Interviewer: The target is a bacterial HEAT repeat protein with this sequence: MKTLRAILTILIIACLTGPSAYAKRASDVKYADVERILKHKPYATPADLAKAGSDIDSVLVDMATAIKLNPELRLRAVRALAGYPGARAKSVLTVFATTLEDSIELRAEAMLSLATAFGSVVVSDLEPFLSDKDPKLRIATANALSKAGGPKAKQLLEHALPHEEVLEVRMAIDKALSGIQE
The starting minibinder is: SDDENMSPEEKELKSKFDDKVEVIDAQLIPSQDTKIANEKKMAKPGVGKKEYKEAEAEYKEAEAINKALKKIFEQNYKSYLKKLKALRKKNAQ
Where do they meet?

Designer: The binder's two helices lie against a largely helical surface. On its first helix, Lys20 forms a salt bridge with target Glu101, while Val23 and Gln27 sit against target Val95. On its second, Glu61, Ala64 and Ile65 gather around target Arg88, and Ile72 meets target Thr65, Val95 and Phe96. All the structures and binding effects here are computed, not measured.

Interviewer: Each mutant is compared with the parent sequence, meaning the best design so far. Weaker or stronger: the binder with E61D and I65Y?

Designer: Far weaker, by prediction, and with no reliable pose. In the parent, Glu61 makes a salt bridge and a backbone hydrogen bond with target Arg88, and Ile65 rests on target Ala87 and Arg88. Aspartate may fall short, or tyrosine may crowd the site, but their effects can't be separated.

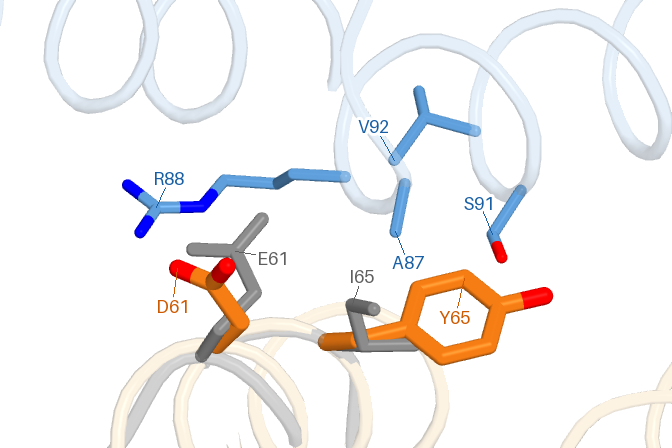
I65Y and E61D overlaid on the parent's pose near target Ala87 and Arg88, with old side chains gray, new ones orange and target residues blue. Here and below, any dashes link polar atoms that lie close in one sampled model; a bond that most other predictions lack is treated as absent in the text.

Interviewer: Characterise the outcome of K16Y, K20H, K71T and I72G.

Designer: Severely impaired binding is predicted, again without a dependable pose. Binder Lys16 has no steady contact to lose, but the mutations remove Lys20, which pairs with target Glu101, Lys71, which hydrogen-bonds to target Thr65, and the hydrophobic Ile72. Glycine leaves a gap and destabilises helices, so I72G is a suspect, though an unproven one.

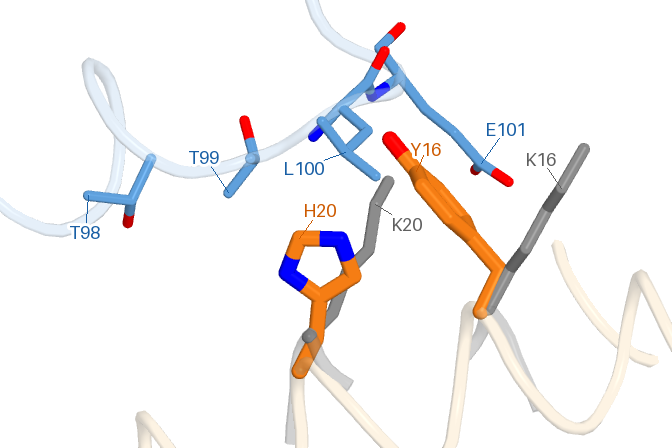
K20H and K16Y overlaid on the parent's pose near target Thr99, Leu100 and Glu101.

Interviewer: True or false: D25E with Q27E makes a weaker binder.

Designer: False, it is predicted to be stronger. Binder Asp25 has no steady partner, whereas the longer Glu25 reaches target Ala6 and Thr9. Glu27 keeps the glutamine's contacts with target Thr94 and Val95 and adds a hydrogen bond to Ser91, despite lying near the target's negative Asp125. Either could be responsible, and both enter the parent sequence.

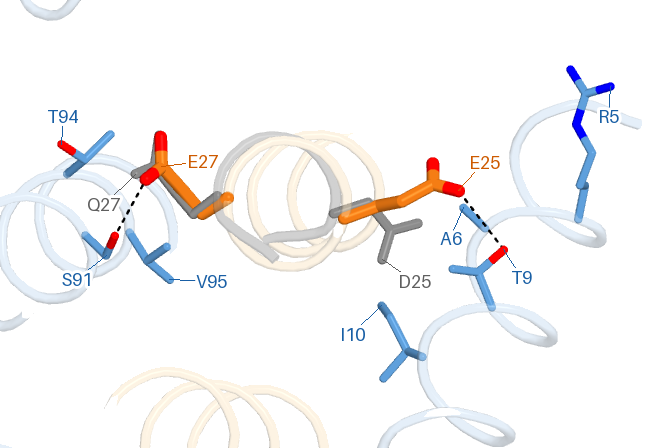
Q27E and D25E near target Ala6, Thr9, Ser91 and Val95, with the old binder overlaid on the new pose.

Interviewer: Any benefit from Q32I, K35E, E61P and Q75V?

Designer: None. The set is a large predicted liability, and no trustworthy pose emerges. In the parent, Gln32 touches target Ile13, Lys35 grazes Leu16 and Thr17, and Gln75 hydrogen-bonds to the backbone of target Thr65, which a valine side chain cannot do. Proline at 61 removes the charge facing target Arg88 and may disrupt the helix. No single culprit is established.

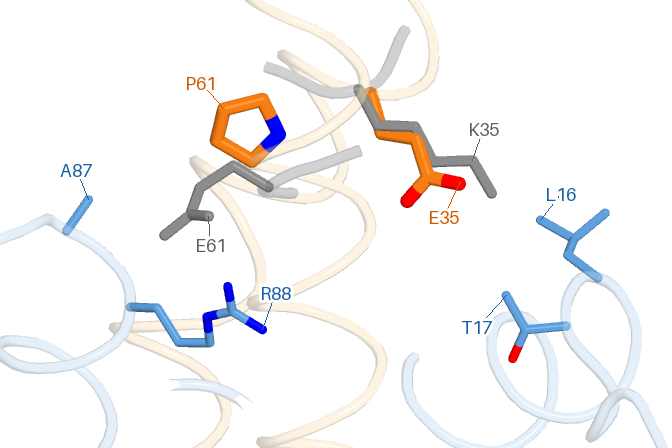
E61P and K35E near target Leu16, Thr17, Ala87 and Arg88.

Interviewer: Is the F73E mutant stronger than the parent?

Designer: No, it is modelled as weaker. Binder Phe73 lies against target Ile7 and Ile10, while the glutamate finds no lasting contact. The pose shifts, and the binder's first helix loses contacts with target Thr3 and Ala6. That isoleucine patch appears to want hydrophobic cover.

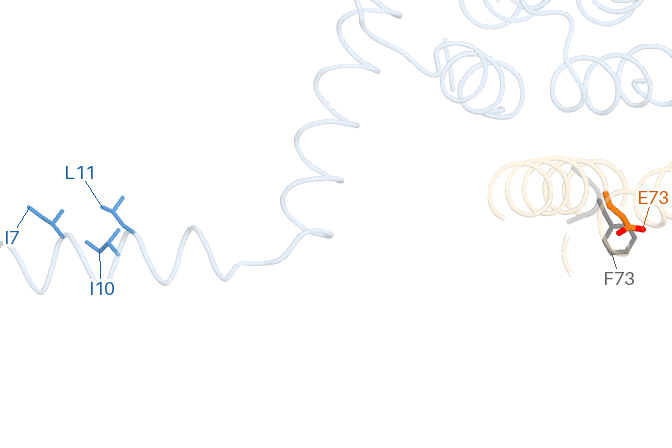
F73E beside target Ile7, Ile10 and Leu11.

Interviewer: Does D19R undermine what the parent does well?

Designer: No, predicted binding improves, and Arg19 is carried forward. The contacts don't explain why. Binder Asp19 has no steady partner, the arginine lies near the target's likewise positive Arg107, and binder Ile24 loses touch with target Thr99.

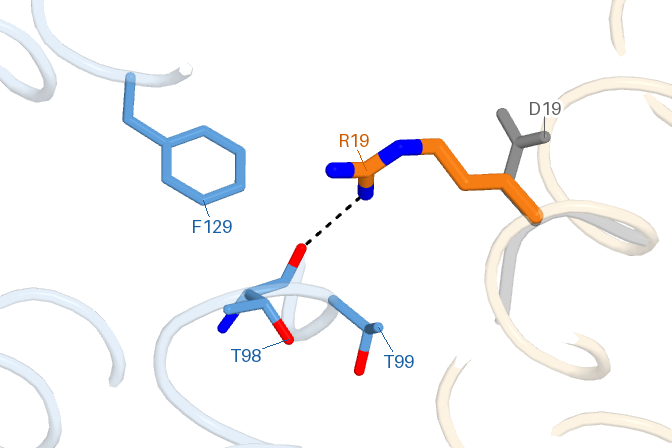
D19R near target Thr98, Thr99 and Phe129.

Interviewer: Weaker or stronger: the binder with A64W?

Designer: Stronger, in the prediction. Binder Ala64 touches only target Arg88. Tryptophan spreads across target Ser58, Arg88 and Val92 and hydrogen-bonds to Ser58. Binder Lys71 also gains a salt bridge with target Asp62, though Glu61 loses its backbone hydrogen bond to Arg88. The large ring seems to fill space that alanine leaves empty, and it joins the parent.

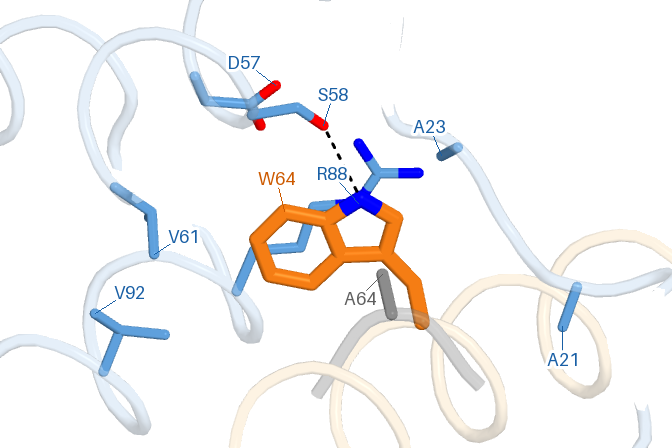
A64W among target Ser58, Val61, Arg88 and Val92.

Interviewer: Characterise the outcome of N66Q.

Designer: Predicted binding is essentially unchanged. Binder Asn66 only brushes target Ile13 and Thr17, and the longer glutamine settles against both. More contact doesn't always pay, and the parent keeps Asn66.

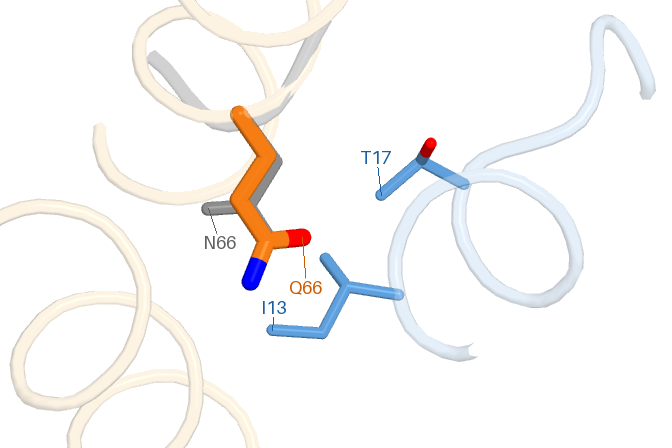
N66Q beside target Ile13 and Thr17.

Interviewer: True or false: I65T weakens the binder.

Designer: True, and the predicted loss is large. Binder Ile65 covers target Ala87 and Arg88, while the smaller, more polar threonine retains only Arg88. Binder Trp64 also loses its hydrogen bond to target Ser58, and Glu27 its contact with Val95. The isoleucine's shape probably helps seat the whole interface.

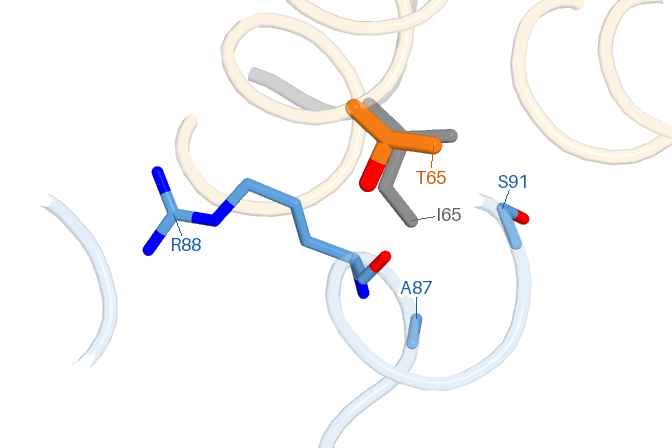
I65T beside target Ala87, Arg88 and Ser91.

Interviewer: Any benefit from W64K?

Designer: None, it is a heavy predicted liability for this parent. Lysine still touches target Arg88, but gives up Ser58 and Val92 and sets one positive charge beside another. Binder Ile24 also comes away from target Val95 and Thr99. This parent seems to depend on the ring's contacts, so Trp64 stays.

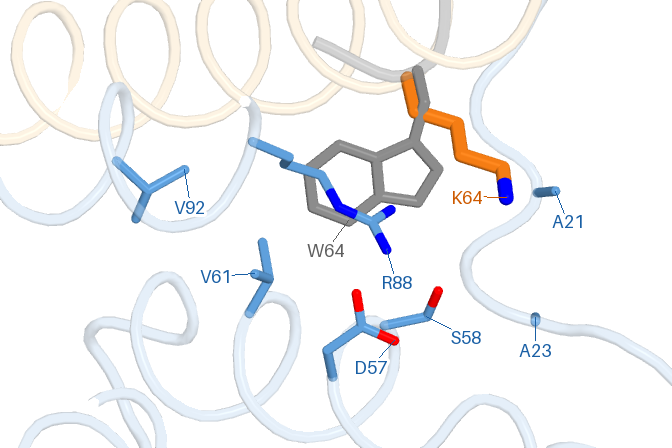
W64K among target Ser58, Val61, Arg88 and Val92.

Interviewer: Is the S79N mutant stronger than the parent?

Designer: No, they are computed to be about equivalent. Binder Ser79 has no steady contact, and asparagine only skims target Ile67, probably too lightly to matter. It isn't adopted.

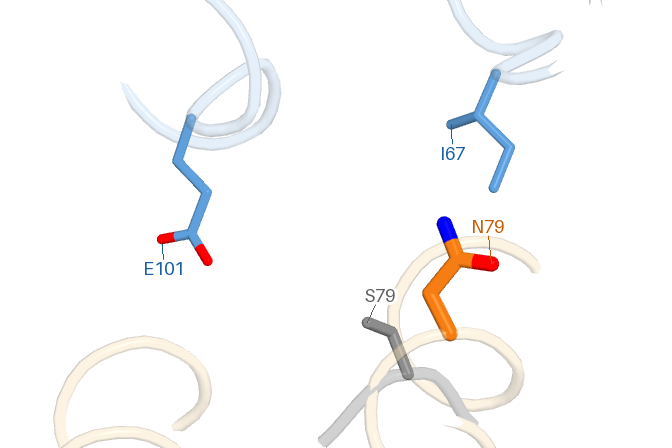
S79N near target Ile67 and Glu101.

Interviewer: Does K20E undermine the parent?

Designer: No, it keeps pace in the prediction. Binder Glu20 still touches target Thr99, but the salt bridge with target Glu101 gives way to neighbouring negative charges. That bridge evidently contributes little, perhaps because water competes for both partners. The parent stays as it is.

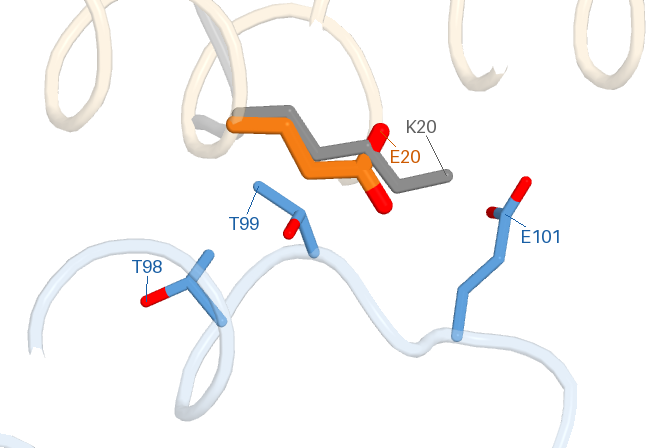
K20E beside target Thr98, Thr99 and Glu101.

Interviewer: Weaker or stronger: the binder with D18E, K20F, K70L and S79V?

Designer: Stronger, as modelled, and all four enter the parent. Phe20 trades the lysine's salt bridge for contact with target Val95, Thr98 and Leu100. Val79 also reaches Leu100, as does the unchanged binder Phe17. Leu70 keeps target Ala14 and adds Thr17, while Glu18 stays on target Thr3 without the aspartate's hydrogen bond. Binder Trp64, meanwhile, loses its Ser58 hydrogen bond and its Val92 contact. Hydrophobic cover around Leu100 is a plausible explanation, but no one mutation can take the credit.

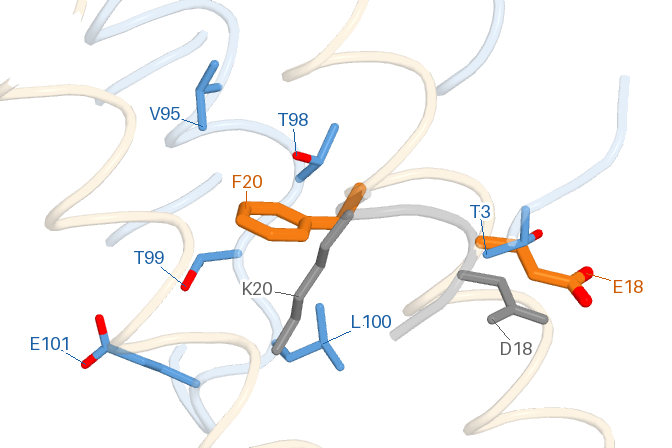
K20F and D18E near target Thr3, Val95, Thr98 and Leu100.

Interviewer: Characterise the outcome of F20H.

Designer: Little change is predicted. Binder His20 lets go of target Val95, but keeps Thr98 and Leu100 and hydrogen-bonds to Thr98. So phenylalanine itself appears unnecessary here, and histidine is unlikely to explain, alone, the earlier loss with K20H. The parent retains Phe20.

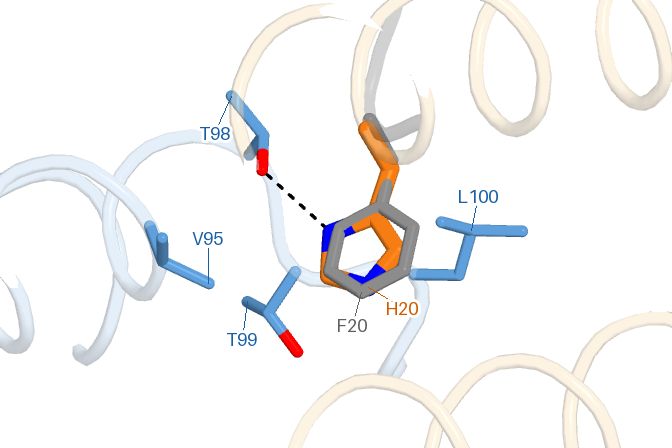
F20H beside target Val95, Thr98 and Leu100.

Interviewer: True or false: W64K weakens the current parent.

Designer: False, this time predicted binding barely shifts. In this parent, Trp64 lies on target Tyr22, Ser58, Val61 and Arg88. Lysine keeps only Arg88, with the same charge conflict as before. The contacts don't settle why it is tolerated now. Perhaps the ring matters less without its hydrogen bond, or the added contacts around target Leu100 share the load. Trp64 stays.

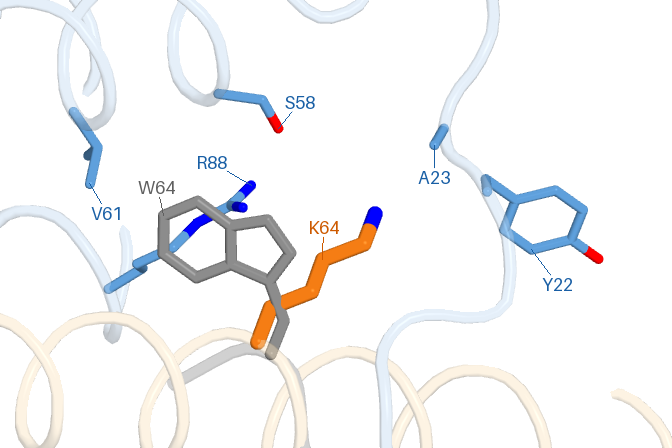
W64K among target Tyr22, Ser58, Val61 and Arg88.

Interviewer: Any benefit from E63R, K67R, L69F and K71V?

Designer: None, predicted binding falls sharply. Arg63 loses the glutamate's contact with target Thr17, and Arg67 moves from target Thr17 and Tyr22 to Ala21. Phe69 meets the same target residues as the leucine, Ser91, Val92 and Val95, but with more bulk. Val71 touches target Tyr22 and forfeits the hydrogen bond to Thr65. Binder Glu27 also loses a salt bridge with target Lys90. The blame can't be divided, and none is kept.

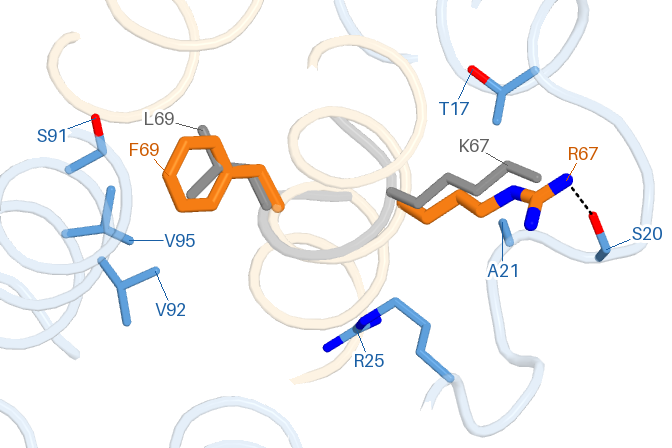
K67R and L69F near target Thr17, Ala21, Ser91, Val92 and Val95.

Interviewer: Which design comes out best overall?

Designer: The one carrying D18E, D19R, K20F, D25E, Q27E, A64W, K70L and S79V. It is predicted to bind far better than the start, with a confidently modelled interface. Its sequence is: SDDENMSPEEKELKSKFERFVEVIEAELIPSQDTKIANEKKMAKPGVGKKEYKEAEAEYKEAEWINKALLKIFEQNYKVYLKKLKALRKKNAQ

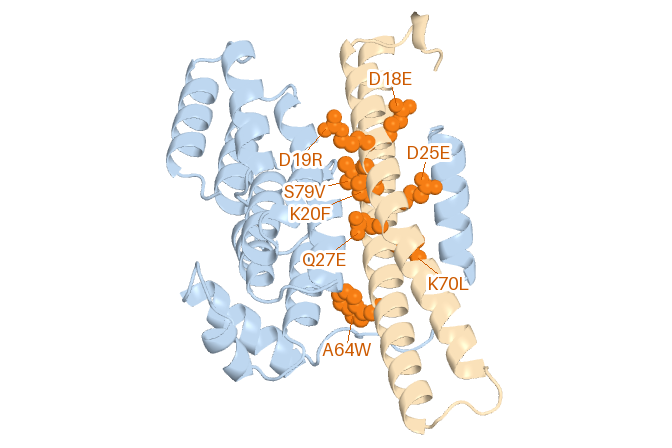
The whole final complex, with the target pale blue, the binder pale orange and side chains that differ from the start as orange spheres.

Interviewer: What does this target want from a binder?

Designer: The predictions favor hydrophobic cover on several patches. The clearest cases are binder Ile65 on target Ala87 and Arg88, and Phe73 on target Ile10. Tryptophan at binder position 64 beats alanine, though how much it matters depends on the rest of the sequence. Binder Val23, Leu69 and Ile72 cover the surface around target Val95 and Phe96, and Leu70 and Val79 reach target Ala14 and Leu100, but none is tested alone.

Among polar residues, the predictions favor glutamates at binder positions 25 and 27 as a pair, and arginine at 19 for unclear reasons. Binder Glu61, facing target Arg88, and Lys71, bonded to target Thr65, look worth keeping, although the evidence comes only from combined mutations. Position 20 is permissive, and needs no salt bridge to target Glu101.

The predictions argue against a smaller polar residue at binder position 65 or a negative charge at 73, and make lysine at 64 a risk. More tentatively, they also argue against proline or glycine where the binder's helices meet the target.